# Reviewing mutations in a minibinder against a Pseudomonas pentapeptide repeat protein

The target is a Pseudomonas pentapeptide repeat-containing protein, or possibly one domain of it: MITLYFETGEAVQYSCDSFVGLNFNGASLHRAIFQGLDVSNANFANANLRNAIFDFAILSGSCMSNAALMNATLTCAKMEGVDLSGAIAVGAVFAGANLSMSNLKNVDVRGACFKGANLCGANFLVEQIEESDLSGAQYDSETVWPNGFKPALHGAIKI

The starting design is a 90-residue minibinder: MSEEKILEMMKGQTPEDKIIYVIRQLQLELGIIVPDPKQRDFSEYGSEEKQKLLLEALELLDKVDAGEISDEEFDKKFEEILKELVKFQQ

Computed backbone of the complex, before any changes:
């Protein structure tokens, strides 16, 4: 039995030994607390993760396609290879997150913070990129950017 | 972002969503990397003005969670807090 806690004081119990590889497809996880947890290879597709806390979580290999991530905080989360395609990340915080090799195709990033994030090898074909903060974000020659976008003019650093 | 762009981004969001956005931004401004939703003592982070504003935002969220604030009172307090946040981000 493992327990997921919410900022509201609510808790949900799962009849398994780990969050790793769990199927949260379409789950109601608004304001859930995943801080510091290992949630690698989990399925968060279509989940409601508005205002959820993933700071320092391990999300490597997870699917978050079409998830609602409005105002979620993922500061310093390990998100290597995460599928975020189609997510709504309005106001989300990815400061310092490792998003290398991740897929952010069609993610709405209005008001999102990527300060100091690792975007090397990421598919960063996001929506509303001009409304996001890329200061200090790291990218390489494999990072895919929207047509005509010049990341260095927005404070990103090529490595 | 300008205050106007933030308000446009927030159209259709609940009071809860709006104030949590501001709380997240203030935590970034203070360098709070591991948020504790029950924390109310921020003296170790410096910047007394930012600390006070974060406390105001957290207290507003408490009222929203308790159902103890009208939409009109929320809007007024939220707009005051947002204006101060934008000043810190310039």
């Amino acid at each position: 039995m493992i327990t997921l806690y919410f900022e509201t004081g609510e808790a949900v119990q799962y009849s398994c030994d780990s969050f790793v590889g769990l199927n949260f497809n379409g789950a109601s996880l608004h304001r859930a607390i995943f801080q510091g947890l290992d949630v690698s290879n989990a399925n968060f597709a279509n989940a409601n993760l508005r205002n959820a806390i993933f700071d320092f979580a391990i999300l490597s290999g997870s699917c978050m396609s079409n998830a609602a991530l409005m105002n979620a905080t993922l500061t310093c989360a390990k998100m290597e290879g995460v599928d975020l395609s189609g997510a709504i990340a309005v106001g989300a915080v990815f400061a310092g997150a490792n998003l290398s090799m991740s897929n952010l195709k069609n993610v709405d990033v209005r008001g999102a913070c990527f300060k100091g994030a690792n975007l090397c090898g990421a598919n960063f074909l996001v929506e509303q990129i001009e409304e996001s903060d890329l200061s200090g974000a790291q990218y390489d020659s494999e990072t895919v950017w929207p047509n005509g976008f010049k990341p260095a003019l927005h404070g990103a650093i090529k490595i | 972002m300008s205050e106007e762009k933030i308000l446009e981004m927030m159209k259709g969001q609940t009071p809860e969503d709006k104030i949590i956005y501001v709380i997240r931004q203030l935590q970034l401004e203070l360098g709070i990397i591991v948020p504790d939703p029950k924390q109310r003592d921020f003296s170790e982070y410096g910047s007394e003005e930012k600390q006070k504003l974060l406390l105001e935002a957290l207290e507003l969220l408490d009222k929203v969670d308790a159902g103890e604030i009208s939409d009109e009172e929320f809007d007024k307090k939220f707009e005051e807090i947002l204006k101060e946040l934008v000043k810190f981000q310039q």

The site is a stretch of target loops. H30, R31, R50 and N51 form a polar, largely basic patch, with acidic E7 nearby, while M70, V90, G91, V93 and C113 offer less polar surface. The binder meets it with helix 2, the following loop and parts of helices 1 and 3. All structures and binding effects described here come from computation, not experiment.

Each mutant is built on the current lead, initially the starting design, and compared with it. Mutations always refer to the binder.

## E16Q, R24E, I33S and L61Y

Binder E16 bonds to target H30 and R31, while R24 pairs with target E7 and hydrogen-bonds to the backbone of N51 and N71. I33 rests on target F56, and L61 on R31.

The mutant ranks far lower and cannot be placed reliably on the target. Reversing the charge at position 24 beside E7 is one plausible cause.

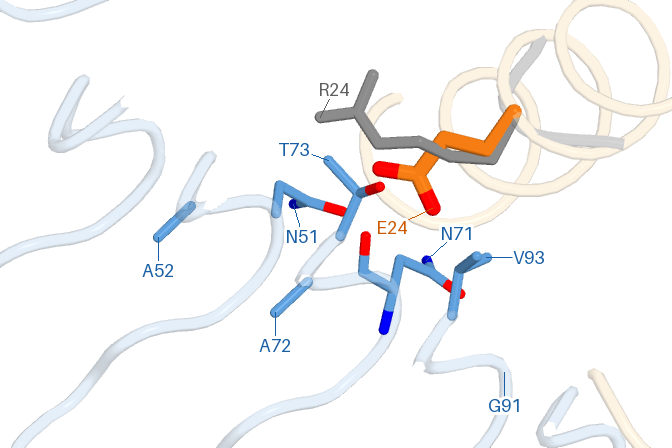
R24E, overlaid on the earlier pose near target N51, N71 and T73, with the old side chain gray, the new one orange and target residues blue. The close-ups each come from a single predicted structure, whose polar contacts are dashed; the description keeps to bonds found in a majority of the models.

## K5L, I20Q and V34S

Binder K5 forms a salt bridge with target E131, I20 lies against R31 and N51, and V34 against Q35 and F56.

Predicted affinity falls. L5 only grazes E131, Q20 loses R31, and the bridge from R24 to target E7 disappears. New hydrogen bonds, from S34 to target Q35 and from E16 to N51, apparently do not compensate.

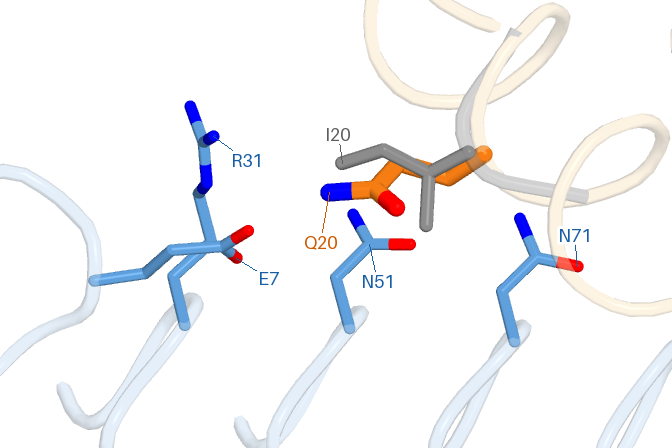
I20Q with target E7, R31, N51 and N71.

## D17N, I20M, Y21F and D65S

Binder D17 pairs with target R50 and hydrogen-bonds to N51 and N71. I20 contacts target R31 and N51, Y21 lies on N71 and G91, and D65 pairs with R31.

The calculation strongly disfavors the set and finds no dependable binding mode. Removing two acids that face target arginines may be responsible.

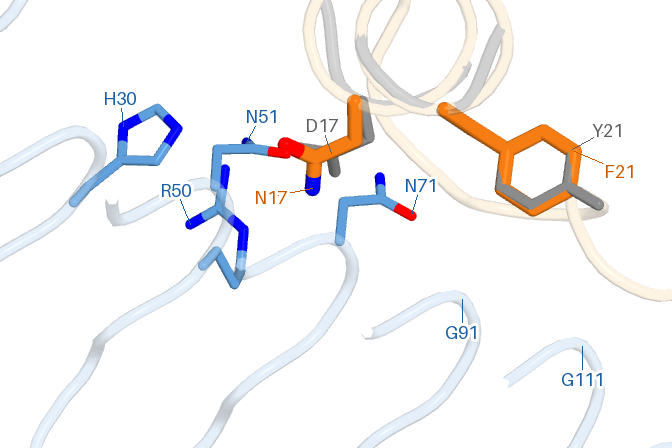
D17N and Y21F, overlaid on the earlier pose near target R50, N51, N71 and G91.

## E16I, D17E, L28Q and P37W

Binder E16 and D17 engage the basic patch, L28 covers target V93 and C113, and P37 sits against E7.

These mutations are predicted to be very harmful, leaving the binder's position uncertain. Glutamate keeps the charge at 17 but may be too long, although the other changes could equally explain the result.

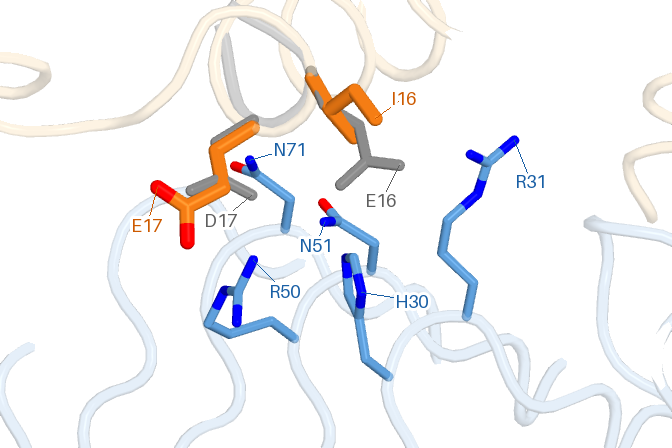
D17E and E16I, overlaid on the earlier pose near target H30, R31, R50 and N51.

## D17R, Y21H, P37E and D65S

Binder D17 and D65 pair with target R50 and R31, Y21 contacts N71 and G91, and P37 meets E7.

By the score this mutant is far inferior, and no credible complex emerges. Repulsion may contribute, since arginine would face target R50 and glutamate would face E7.

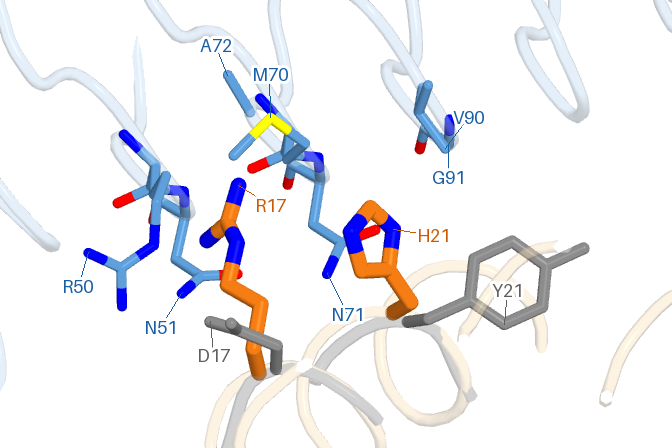
D17R and Y21H, overlaid on the earlier pose near target R50, N71 and G91.

## P15N

Binder P15, in helix 2, has no lasting contact with the target.

The mutation is predicted to be harmless, ranking about level with the current lead, and is not kept. Asparagine also stays clear of the target, which probably explains the indifference.

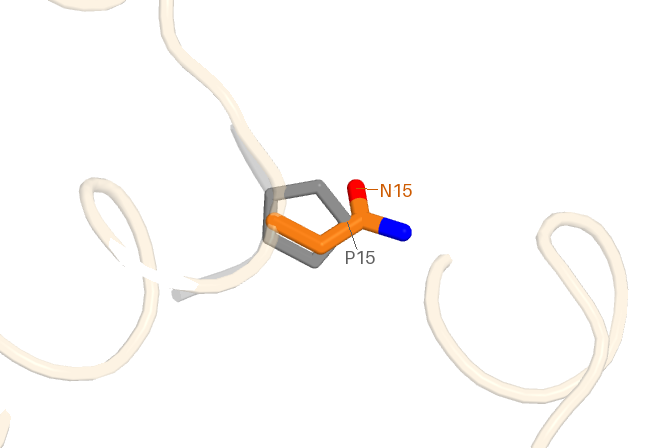
P15N, with no target residue near enough to draw.

## K5H, R24W, I33N and P37R

Binder K5 pairs with target E131, and R24 bonds to E7 and the backbone of N51 and N71. I33 touches target F56, and P37 touches E7.

Predicted affinity falls sharply, and the binding mode is unresolved. Among other possible causes, a rigid tryptophan is unlikely to reproduce arginine's spread of hydrogen bonds.

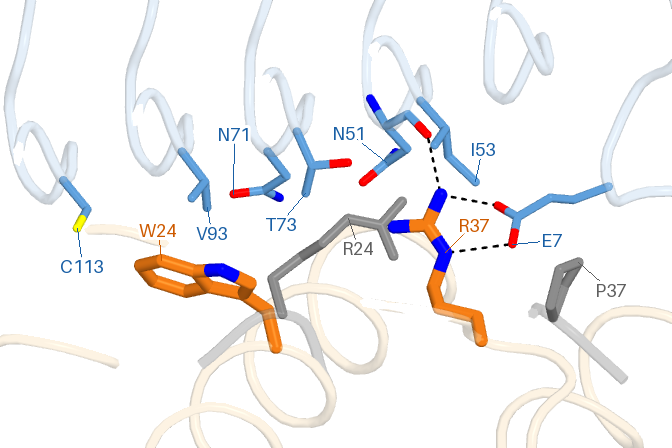
R24W and P37R with target E7, N51, N71 and T73.

## Q13M

Binder Q13, in the loop before helix 2, only brushes target N71 and V90.

The calculation favors this mutant, which becomes the current lead. M13 settles against target M70, and binder I33 picks up T75. The lone mutation earns the credit, probably because a flexible, nonpolar side chain can bury surface against another methionine.

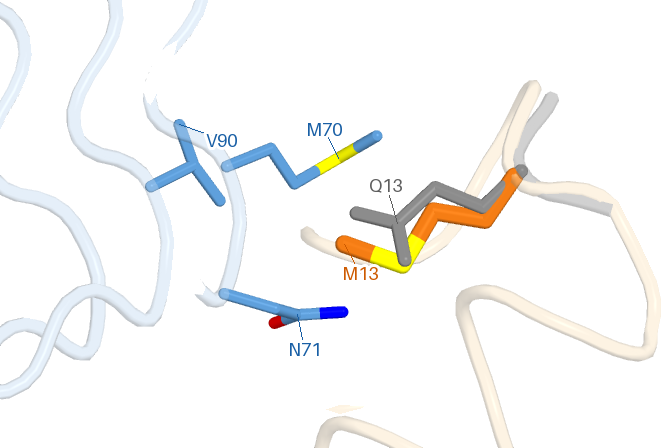
Q13M with target M70, N71 and V90.

## E16Y, R24P and P35N

Binder E16 bonds to target H30 and R31, R24 to the backbone of N51 and N71, and P35 rests on D55.

This combination ranks much lower, with no trustworthy placement. Proline cannot supply arginine's hydrogen bonds and may distort helix 2, while tyrosine gives up the salt bridge to target R31.

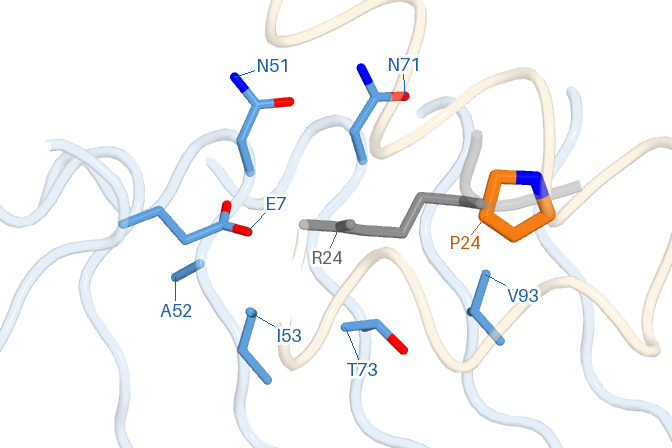
R24P, overlaid on the earlier pose near target N51, N71 and T73.

## E16D, I20V and D65E

Binder E16, I20 and D65 all meet target R31, with E16 also bonding to H30 and I20 touching N51.

The mutant is far inferior by the score. D16 abandons target H30 and R31 for R50, V20 touches N51 and N71 but not R31, and E65 keeps its salt bridge. All charges are preserved, so the shorter reach at 16 and 20 may be the problem.

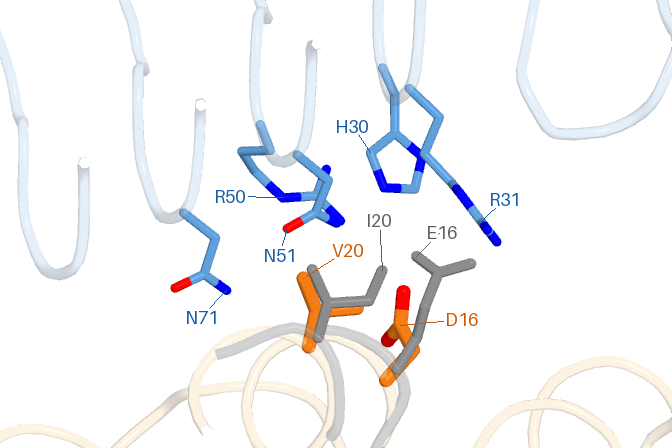
E16D and I20V with target H30, R31, R50 and N51.

## L28N

Binder L28, in helix 2, covers target V93 and C113.

The change is predicted to be harmful. N28 keeps V93 but loses C113, and binder I33 leaves target T75. A smaller, polar amide is probably a poor partner for this hydrophobic spot.

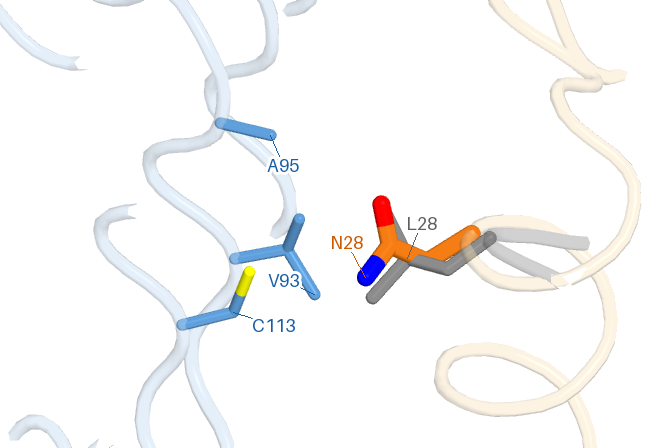
L28N with target V93, A95 and C113.

## M9K, D17Q and I33D

Binder M9 lies against target V90 and R110, D17 engages R50, N51, M70 and N71, and I33 contacts F56 and T75.

Predicted affinity falls steeply, and the complex is too uncertain to read contacts from. Glutamine cannot form the salt bridge with target R50, and lysine would bring positive charge toward R110; either could matter.

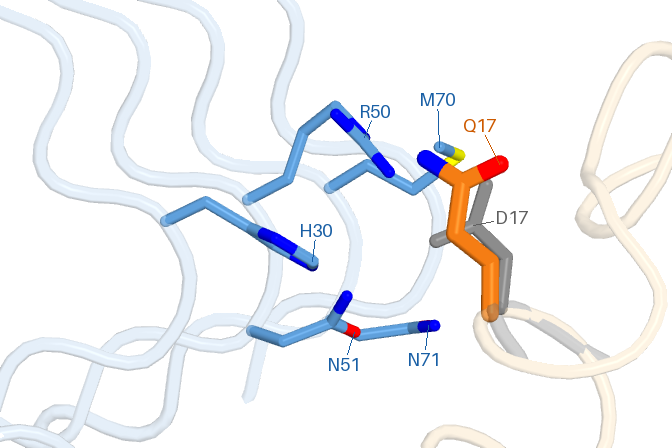
D17Q, overlaid on the earlier pose near target R50, N51, M70 and N71.

## I20Y, D36S, P37T and Q39N

Binder I20 touches target R31 and N51, and P37 touches E7. D36 and Q39 have no regular partner on the target.

The mutant ranks higher and becomes the current lead, retaining M13. Y20 hydrogen-bonds to target E7 and R31 while lying against R31, N51 and N71. T37 bonds to E7, including through the backbone, S36 skims E7, and N39 stays free. Binder E16 also gains a bond to target N51.

The hydroxyls at 20 and 37 plausibly drive the gain, and removing an acid near E7 may help, but no mutation is isolated.

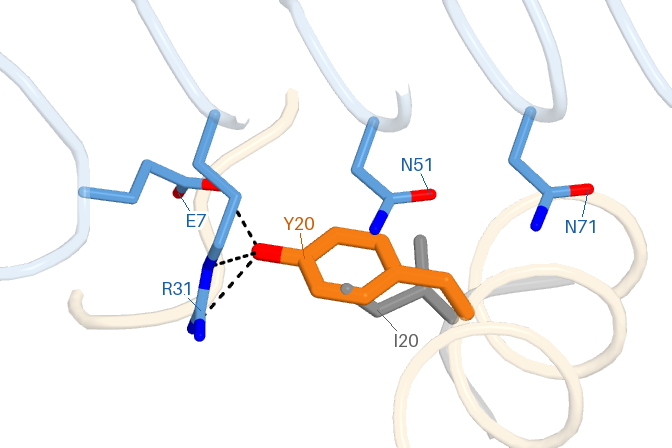
I20Y with target E7, R31, N51 and N71.

## Y20W, L28K and S36E

Binder Y20 hydrogen-bonds to target E7 and R31, L28 contacts C113, and S36 lightly touches E7.

This set is heavily disfavored by the calculation. W20 covers similar surface without tyrosine's hydrogen bonds, K28 loses the target, and E36 places an acid near E7. Binder E16 and D17 also lose their bonds to target N51. Aromatic bulk alone seems insufficient at 20, though the blame may be shared.

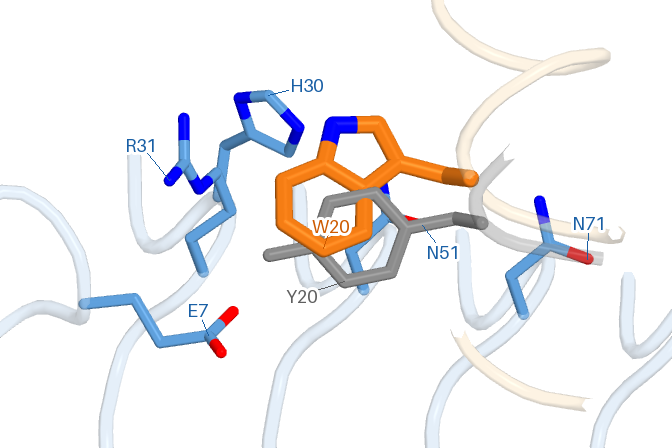
Y20W with target E7, R31, N51 and N71.

## P35N, T37S, K38A and D65K

Binder P35 rests on target D55, T37 bonds to E7, K38 grazes E7, and D65 pairs with R31.

Together these are predicted to be very harmful. N35 leaves D55, S37 retains a bond to the backbone of E7, and A38 is out of contact. K65 puts positive charge beside target R31, and binder E16 loses its bonds to H30 and N51. Repulsion and a looser loop probably outweigh the restored bridge from R24 to target E7.

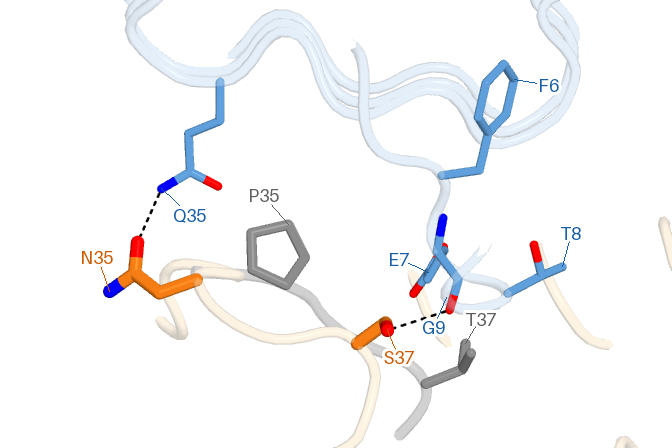
T37S and P35N with target E7, T8 and Q35, the old binder overlaid on the new pose.

## K11E, Y20N and L58Y

Binder Y20 spans target E7, R31, N51 and N71, whereas K11 and L58 make no persistent target contact.

The mutant ranks far lower. N20 reaches only N51, and binder E16, R24 and P35 each lose contact as well. E11 and Y58 stay off the target, so losing tyrosine's reach is the likeliest cause, though effects on the binder's fold cannot be excluded.

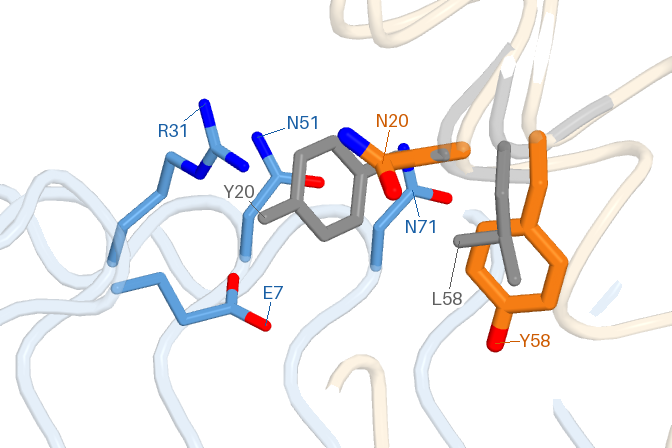
Y20N and L58Y with target E7, R31, N51 and N71.

## I33S, V34D and S47D

Binder I33 lies on target F56, V34 just reaches Q35, and S47 has no stable target partner.

Predicted affinity rises, making this the current lead. S33 and D34 only skim Q35, and D47 stays away, so their own contacts do not explain the gain. The loop may settle differently, since binder P35 gains target T73 and S36 now hydrogen-bonds to E7. I33S was also in the first mutant, so that large drop more likely came from its companions.

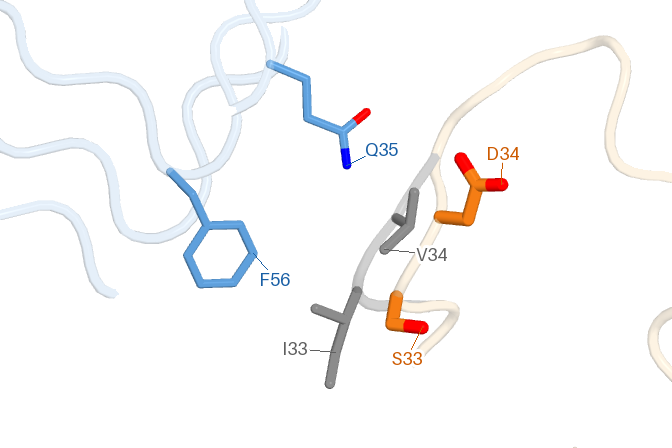
I33S and V34D with target Q35 and F56.

## The resulting design

The best design overall carries Q13M, I20Y, I33S, V34D, D36S, P37T, Q39N and S47D. It ranks far higher than the start, and its interface is predicted with confidence.

Its sequence is: MSEEKILEMMKGMTPEDKIYYVIRQLQLELGISDPSTKNRDFSEYGDEEKQKLLLEALELLDKVDAGEISDEEFDKKFEEILKELVKFQQ

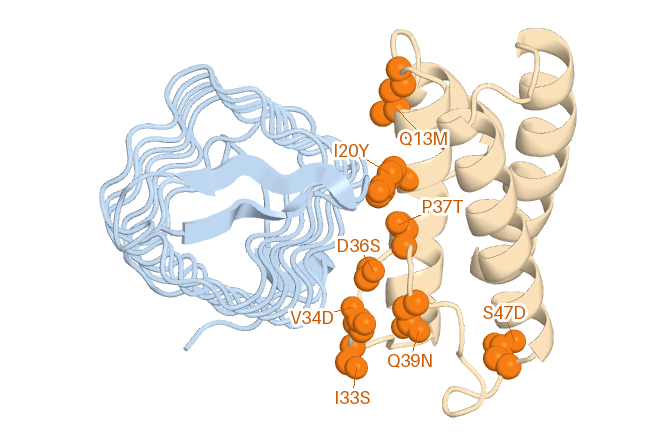
The whole final complex, with the target pale blue, the binder pale orange and side chains that differ from the start as orange spheres.

## What this target wants from a binder

The predictions favor a polar core on helix 2: aspartate at 17 for target R50 and N51, and arginine at 24 for the backbone of N51 and N71. Every mutant altering either lacks a reliable binding mode, although each carries other mutations too. Glutamate at 16 and an acid at 65 complement target R31. At 20, tyrosine is preferred, probably because it combines surface coverage with a hydroxyl that reaches target E7 and R31.

Around that core, the calculation favors methionine at 13 against target M70 and leucine at 28 against V93 and C113, both supported by single mutations. In the binder's loop, the favored arrangement has P35 against target I53, D55 and T73, with small hydroxyl side chains at 36 and 37 bonding to E7. Positions 33 and 34 need not be hydrophobic. Binder K5, M9 and Y21 retain contacts with target E131, V90 and G91 respectively, but their individual worth is untested.

The predictions argue against positive charge facing target R31 or R50, acids beside E7, polar side chains at binder position 28, and shorter ones at 16 and 20.